# Mutations in a helical minibinder against a bacterial ATP-binding protein

## The starting design

The target is a bacterial ATP-binding protein, or possibly one domain of it. The starting design is a 66-residue helical minibinder that has no well-defined position on the target.

Target sequence: MKTMQKNKAKTYRIQISAATENLEIIRGFIQDIARQAGFTTEQIDQIKLAVDEACTNAIKHAYSYDASKTIDLKIDLDSEKMEIVVTDYGPGFDPQKLDQPDINKNAKKAKPGGLGIHLMKTLMDTVNFKIIPGQKTEVHLIKYRTPETQR

Starting binder: QKKLKLSKDTRTRLRSVLRVLRRAIRKIERSGKTNEEDLELLIILLIKFIRFLIEAIAEIIEAARQ

Modelled complex:
């Protein structure tokens, strides 16, 4: 029994190789889905940039630019929000070791991109990481639709 | 004659950052006030844009050497 409900939950999935030139495919995927769902251009640009950051983290830090690896993207869309899950199957990183580039100060290894994580959190309404070391990393990004006040 | 060539992916990423950056600046202009979150986003976007630009330039220089 329901009083008044219109629920159009949908799930979309795409898998690409972990190469930066393939990010255009993901951007187009997001553009089409988000536009049809009524997100604004500003929201779509924010979502695309945040997902670029998540995928870049997988390509650079999880896979070390090994294009034989795969990135999975799942989009769950309902009446209130879009949730995007970017999954890589790299070795993962231990959050306790994230600030430990260990011995090679001469190697100029930059610290991991806390800037990229901060950017994702500023662009999206919710950002959560689920890291299973040795198995996978999931980045969960949520963006809510612009609320409609009954028009 | 040497030309700076950006890959389609690099050009698209730069444009994406610029769009978000421009909107962030306009938000500050329209509100007339600047909170720490808006300023932080602006700074992060500027740094990200500069890094993308440096990477793009390095990519083009390396390609031109071939």
């Amino acid at each position: 029994m329901k009083t008044m409900q219109k629920n159009k939950a949908k799930t979309y999935r795409i898998q690409i190789s972990a190469a930066t030139e393939n990010l255009e495919i993901i951007r187009g995927f997001i553009q089409d889905i988000a536009r049809q769902a009524g997100f604004t251009t500003e929201q779509i640009d924010q979502i695309k940039l945040a997902v670029d950051e998540a995928c870049t983290n997988a390509i650079k830090h999880a896979y070390s630019y090994d294009a034989s690896k795969t990135i999975d993207l799942k989009i769950d869309l309902d009446s209130e929000k879009m949730e995007i899950v970017v999954t890589d199957y790299g070795p993962g990183f231990d959050p306790q070791k994230l600030d430990q580039p260990d011995i090679n100060k001469n190697a100029k290894k930059a610290k991991p991109g806390g800037l990229g994580i901060h950017l994702m959190k500023t662009l999206m309404d919710t950002v959560n990481f689920k890291i299973i070391p040795g198995q996978k990393t999931e980045v969960h990004l949520i963006k809510y639709r612009t609320p409609e006040t009954q028009r | 004659q040497k030309k700076l060539k950006l890959s389609k992916d690099t050009r698209t990423r730069l444009r994406s950052v610029l769009r978000v950056l421009r909107r962030a600046i306009r938000k500050i202009e329209r509100s007339g006030k600047t909170n720490e979150e808006d300023l932080e986003l602006l700074i992060i976007l500027l740094i990200k844009f500069i890094r993308f630009l440096i990477e793009a330039i390095a990519e083009i220089i390396e390609a031109a050497r071939q």

All structures and mutation effects described here are inferred from computational predictions, not measured. Each round makes one mutation in the reference, the best design up to that point, and compares the two.

## Positions along both helices

In round 1, the binder bearing R13->K in helix 1 is predicted to perform like the reference. The mutation keeps the positive charge, and neither version settles into a reliable pose, so no contacts can be compared. The starting design remains the reference.

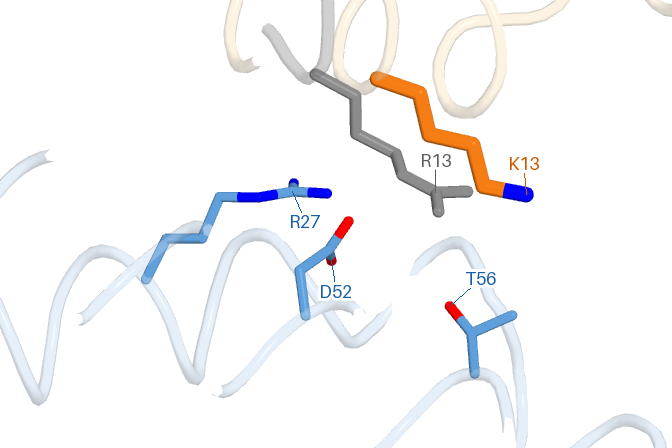
Close-up of R13->K with target R27, D52 and T56, showing the old side chain in gray, the new one in orange and the target's residues in blue. Dashes in these pictures mark polar contacts in a single prediction; a bond that most other predictions lack is treated as absent in the text.

In round 2, with V20->Q in helix 1, the binder is expected to bind more loosely. A small hydrophobic side chain becomes longer and polar, but both poses are uncertain and offer no explanation. Valine is kept.

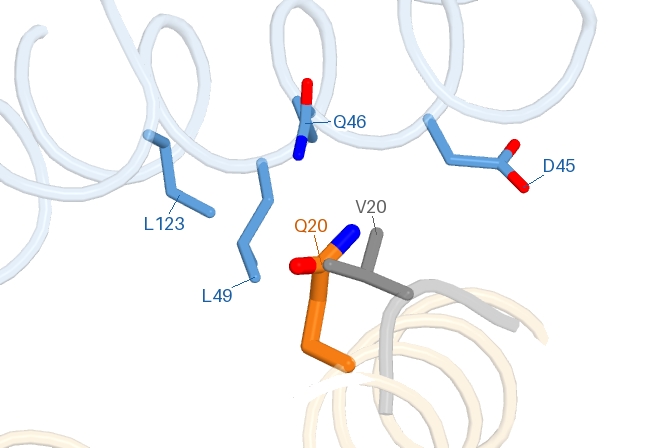
Close-up of V20->Q with target D45, Q46, L49 and L123.

In round 3, R51->Q in helix 2 reinforces the modelled interaction. The binder now takes a defined position, in which its Q51 just grazes target P112 and L115. Such light contact hardly accounts for the gain, which may owe more to removing a long, charged side chain. This variant becomes the reference.

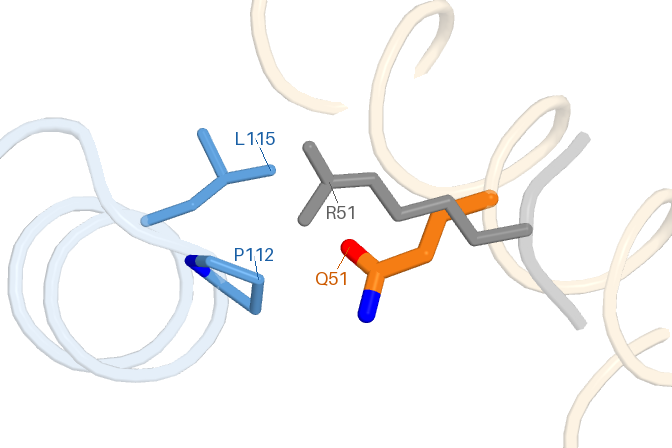
Close-up of R51->Q with target P112 and L115.

In round 4, the predicted binding of the E40->D variant parallels that of the reference. Both acidic side chains hydrogen-bond to target H118 from helix 2, so shortening the residue by one carbon appears to matter little. Glutamate stays.

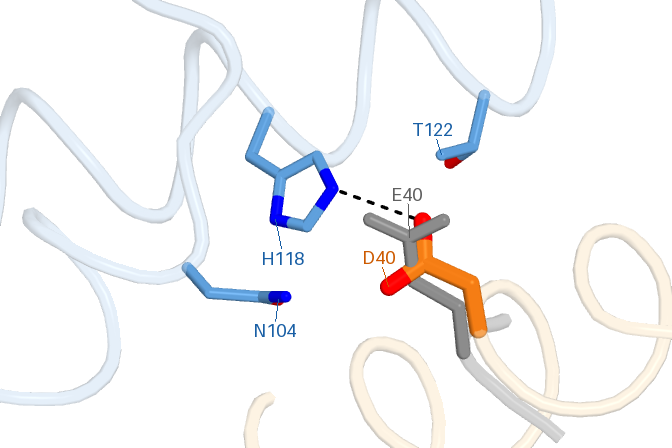
Close-up of E40->D with target N104, H118 and T122.

In round 5, putting K48->Q into helix 2 lowers the predicted affinity. Binder K48 packs against target E53 and L119 and forms a salt bridge with E53. With neutral glutamine, the pose becomes uncertain again, which suggests that the charge pair helps locate the binder. Lysine is retained.

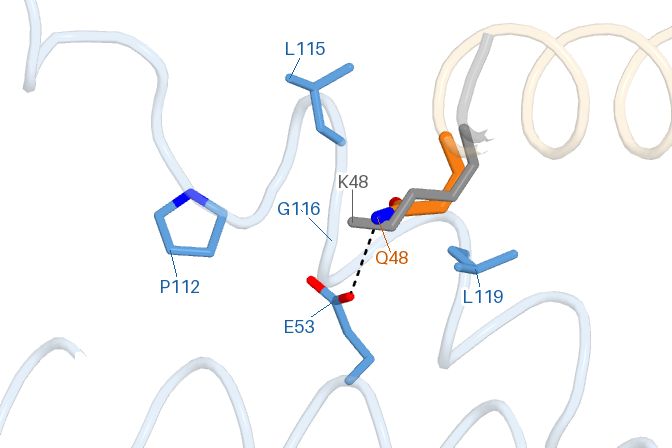
Close-up of binder K48->Q with target E53, L115 and L119.

## Helix 1, from target T20 to L49

In round 6, the binder bearing D9->N is predicted to outperform the reference. Asparagine keeps the aspartate's packing against target T20 and adds a hydrogen bond to target R27. Nearby, binder T12 gains a hydrogen bond to target E24, and binder R13 a salt bridge with target D52. The neutral amide can both donate and accept hydrogen bonds, and may be easier to accommodate near the acidic target residues E21 and E24. The mutation is carried forward.

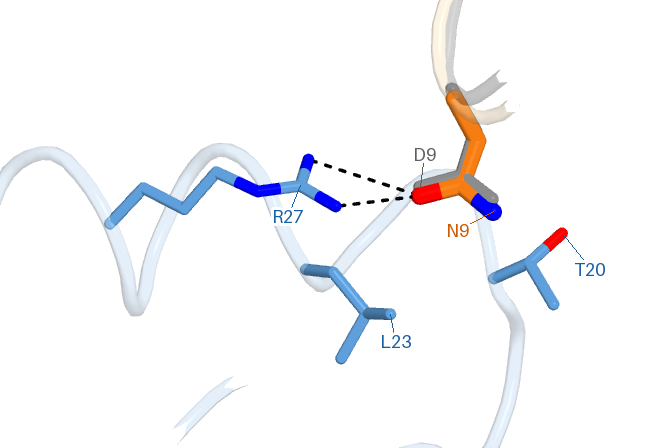
Close-up of D9->N with target T20, L23 and R27.

In round 7, with S16->L in place, the binder is expected to bind much more tightly. Serine makes only marginal contact with target L49, whereas leucine packs against target D45, K48 and L49. It probably fills space that serine leaves open, covering L49 and the carbon portions of the charged residues.

Binder N9 also gains packing on target E21, a hydrogen bond to the backbone of target T20, and another from its own backbone to target R27. Binder T12 stops packing on target R27, and binder K48 on target L115, but these losses are evidently outweighed. The variant becomes the reference.

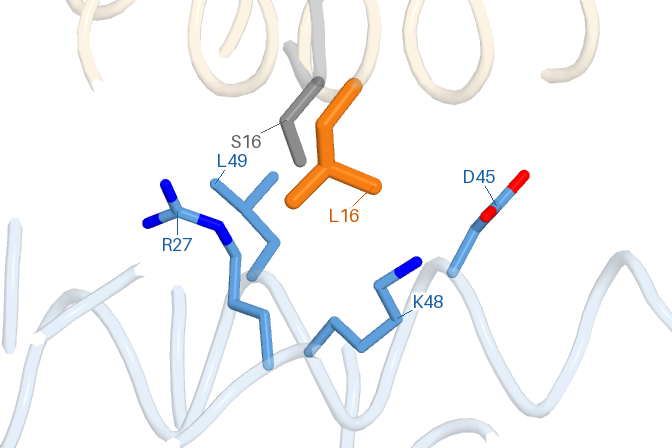
Close-up of S16->L with target D45, K48 and L49.

In round 8, R19->Y severely undermines the modelled interaction. Binder R19 forms a salt bridge with target D45, despite lying near the like charge of target K48. Tyrosine only packs on D45. Further along the helix, binder N9 loses its packing on target E21 and its backbone bond to target R27, and binder T12 loses its hydrogen bond to R27. The salt bridge seems to be worth more than relief from the nearby repulsion, and arginine stays.

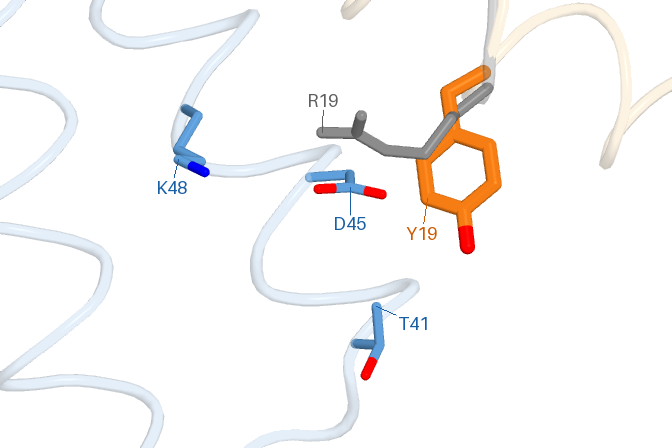
Close-up of R19->Y with target T41, D45 and K48.

## Helix 2 beside target H118

In round 9, the I44->L variant's predicted binding matches that of the reference. Both isomers pack against target H118 and L119, so this patch appears to accept either branching pattern. The reference keeps isoleucine.

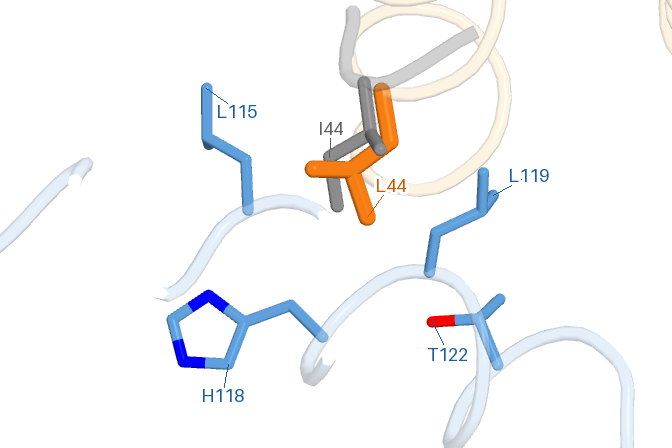
Close-up of I44->L with target H118 and L119.

In round 10, when E40->I is introduced, the predicted affinity holds. By this stage binder E40 has no persistent contact with the target, and isoleucine adds packing on target H118 without a clear benefit. Together with the aspartate result, this points to a tolerant position. The mutation is not carried forward.

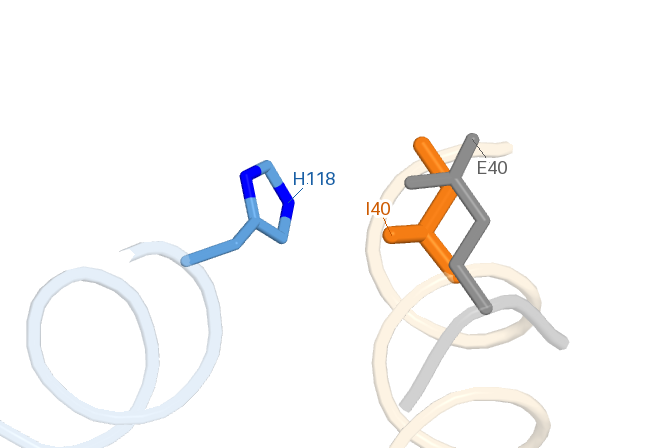
Close-up of E40->I with target H118.

## The length of helix 1

In round 11, the binder bearing N9->V is predicted to fall far short of the reference. Valine still packs on target E21, but the hydrogen bonds to target R27 and the T20 backbone disappear. Binder R13 also loses its hydrogen bond to target T56, and binder F52 its packing on target L49. Asparagine ranks above both aspartate and valine, so the site probably favors a neutral side chain that can hydrogen-bond. N9 is retained.

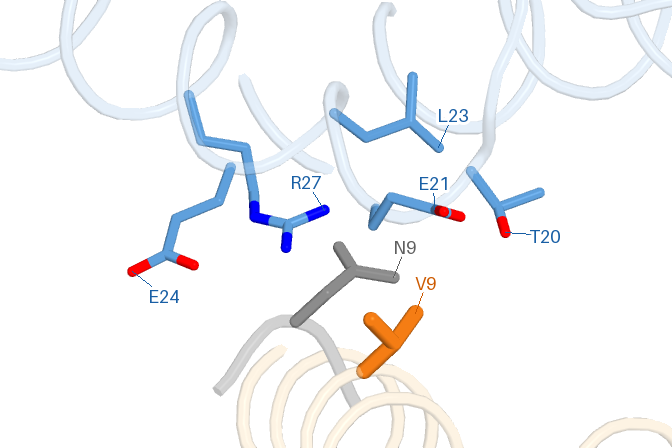
Close-up of N9->V with target T20, E21 and R27.

In round 12, with L16->D, the binder is expected to bind far more loosely. Aspartate forms a salt bridge with target K48, but it gives up leucine's packing and places a negative charge beside target D45. Binder R19 gains packing on D45, while binder N9 loses its packing on target E21. As with serine, a short polar residue seems unable to replace hydrophobic bulk here. Leucine stays.

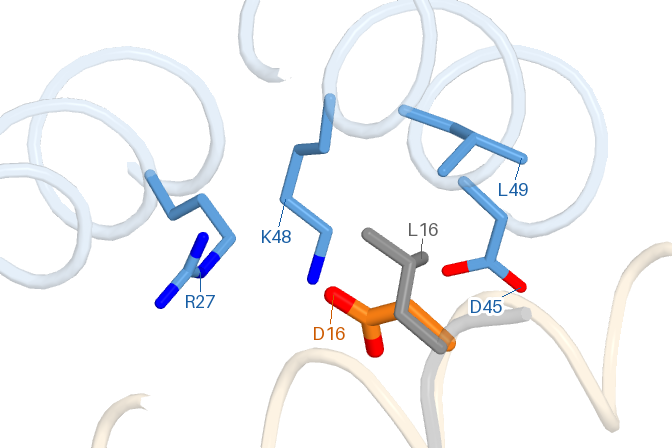
Close-up of L16->D with target D45, K48 and L49.

In round 13, R23->Y leaves the modelled interaction essentially undisturbed. Arginine packs on target E42 and forms a salt bridge with target D45, while tyrosine packs on both and hydrogen-bonds to D45. Elsewhere, binder K48 regains packing on target L115, and binder N9 loses its backbone bond to target R27. Unlike at position 19, the tyrosine keeps a polar link to D45, which may explain why it is tolerated. The reference is unchanged.

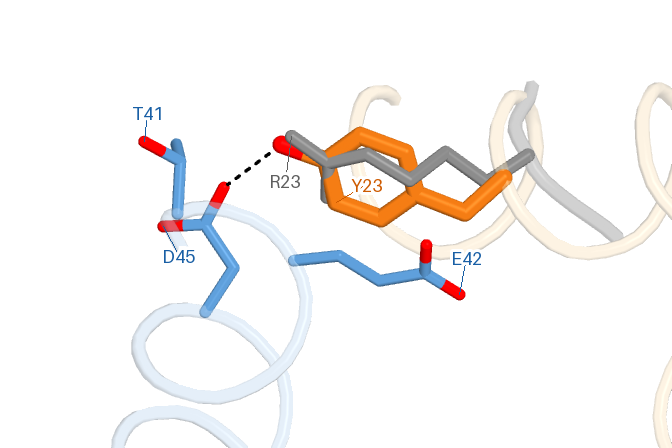
Close-up of R23->Y with target T41, E42 and D45.

In round 14, the R13->Y variant's predicted binding underperforms the reference. Binder R13 forms a salt bridge with target D52, hydrogen-bonds to target T56 and packs against target R27 despite their shared charge. Tyrosine instead packs on target L49 and D52 and hydrogen-bonds to target E53. In helix 2, binder K48 loses its packing on target L119, and binder F52 on target L49. A positive charge probably suits this site, consistent with the neutral result for lysine, although that comparison lacked a reliable pose. Arginine is kept.

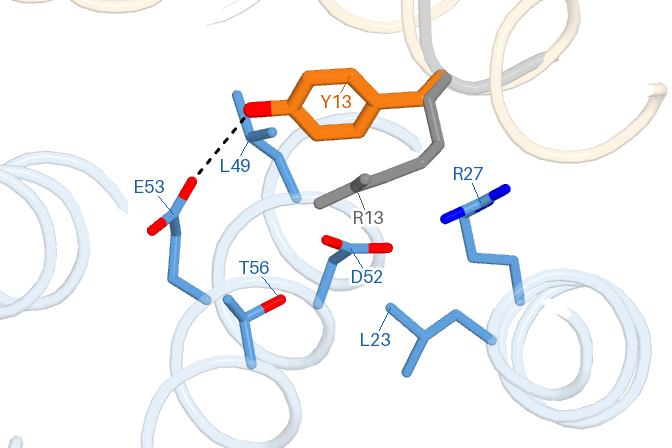
Close-up of R13->Y with target R27, L49, D52, E53 and T56.

## Helix 2 along target L119

In round 15, putting L41->F into the binder leaves the predicted affinity about where it was. Leucine packs on target T122, and the larger ring also reaches target L119 and L123. Binder F52 meanwhile loses its packing on target L49, which may offset the added contact. Leucine remains.

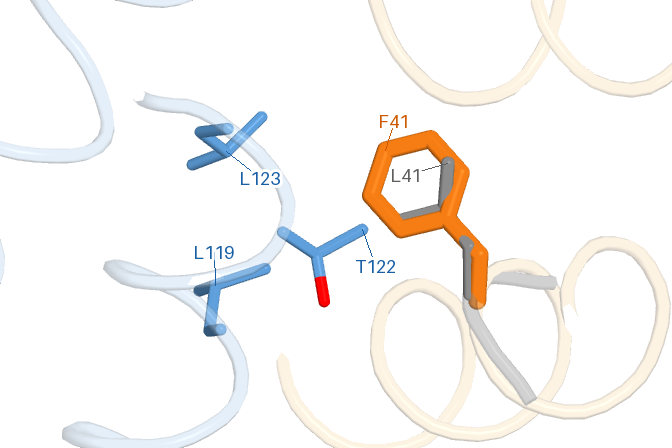
Close-up of L41->F with target L119, T122 and L123.

In round 16, the binder bearing K48->N is predicted to perform far worse than the reference. Asparagine still packs on target L119 but loses the salt bridge with target E53. Helix 1 contacts also rearrange: binder N9, T12 and R13 gain some packing, but N9 loses its contact with target E21 and its backbone-mediated bonds to target T20 and R27. Both neutral amides tried here rank below lysine, implying a need for its charge and perhaps its reach. Binder K48 stays.

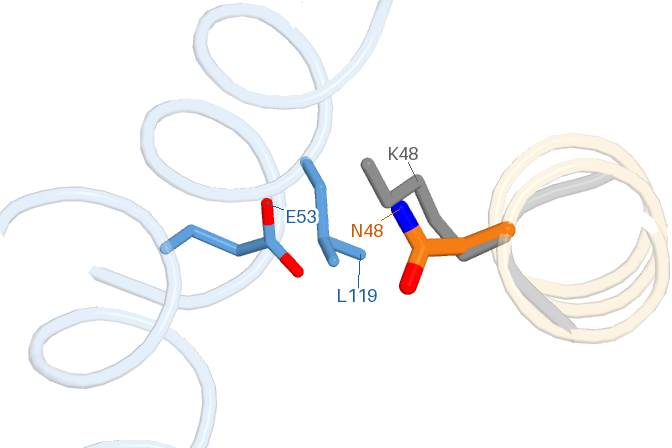
Close-up of binder K48->N with target E53 and L119, with the old binder laid onto the new pose.

## Helix 1 against target L49 and E24

In round 17, with V20->K, the binder is expected to bind much more loosely. Valine packs on target D45 and L49, whereas lysine gives up that packing and forms a salt bridge with target E42. Binder T12 and R13 shift their contacts around target R27, and binder N9 no longer packs on target E21. Glutamine also fares worse than valine, so this position probably needs a compact hydrophobic residue. Valine is retained.

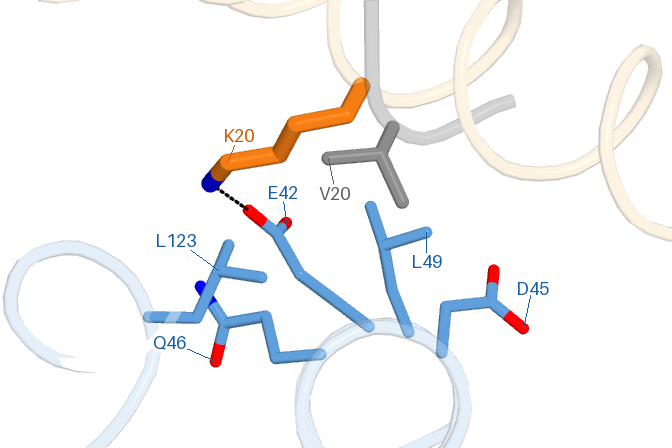
Close-up of V20->K with target E42, D45 and L49.

In round 18, T12->R has little effect on the modelled interaction. Threonine packs on target E24 and hydrogen-bonds to target E24 and R27. Arginine keeps the packing and trades the hydrogen bonds for a salt bridge with E24, apparently an even exchange. Threonine stays.

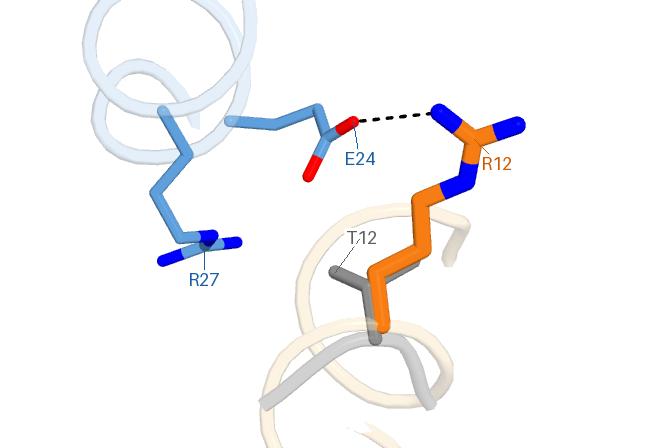
Close-up of T12->R with target E24 and R27.

## The final design

The best design is the reference established in round 7, which carries R51->Q, D9->N and S16->L. It ranks far above the starting design, and its interface is predicted with confidence.

Final binder: QKKLKLSKNTRTRLRLVLRVLRRAIRKIERSGKTNEEDLELLIILLIKFIQFLIEAIAEIIEAARQ

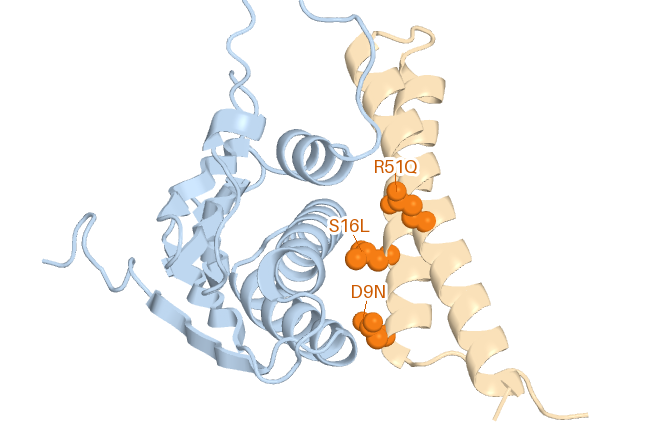
The whole final complex, with the target in pale blue, the binder in pale orange and the side chains that differ from the start as orange spheres.

## What this target wants from a binder

The predictions favor a hydrophobic center on helix 1, with leucine at binder position 16 and valine at 20 packed against target D45 and L49. Polar or charged residues at these positions fare worse, even when they form a new salt bridge.

Around that center, the predictions favor well-placed polar groups. Asparagine at binder position 9 hydrogen-bonds to target R27 and the T20 backbone, and is preferred to aspartate or valine. Binder R13, R19 and K48 pair with target D52, D45 and E53, respectively. Tyrosine at 13 or 19 and neutral amides at 48 are best avoided. At position 51, glutamine is preferred to arginine, although it makes no steady contact in the final model.

Helix 2 adds hydrophobic packing, with binder L41, I44, L45 and I47 covering target L115, H118, L119 and T122, and binder F52 resting on target L49. Binder positions 41 and 44 accept the other hydrophobic residues tried, positions 12 and 23 accept different ways of bonding to their acidic partners, and position 40 is permissive. None of those alternatives is predicted to improve binding.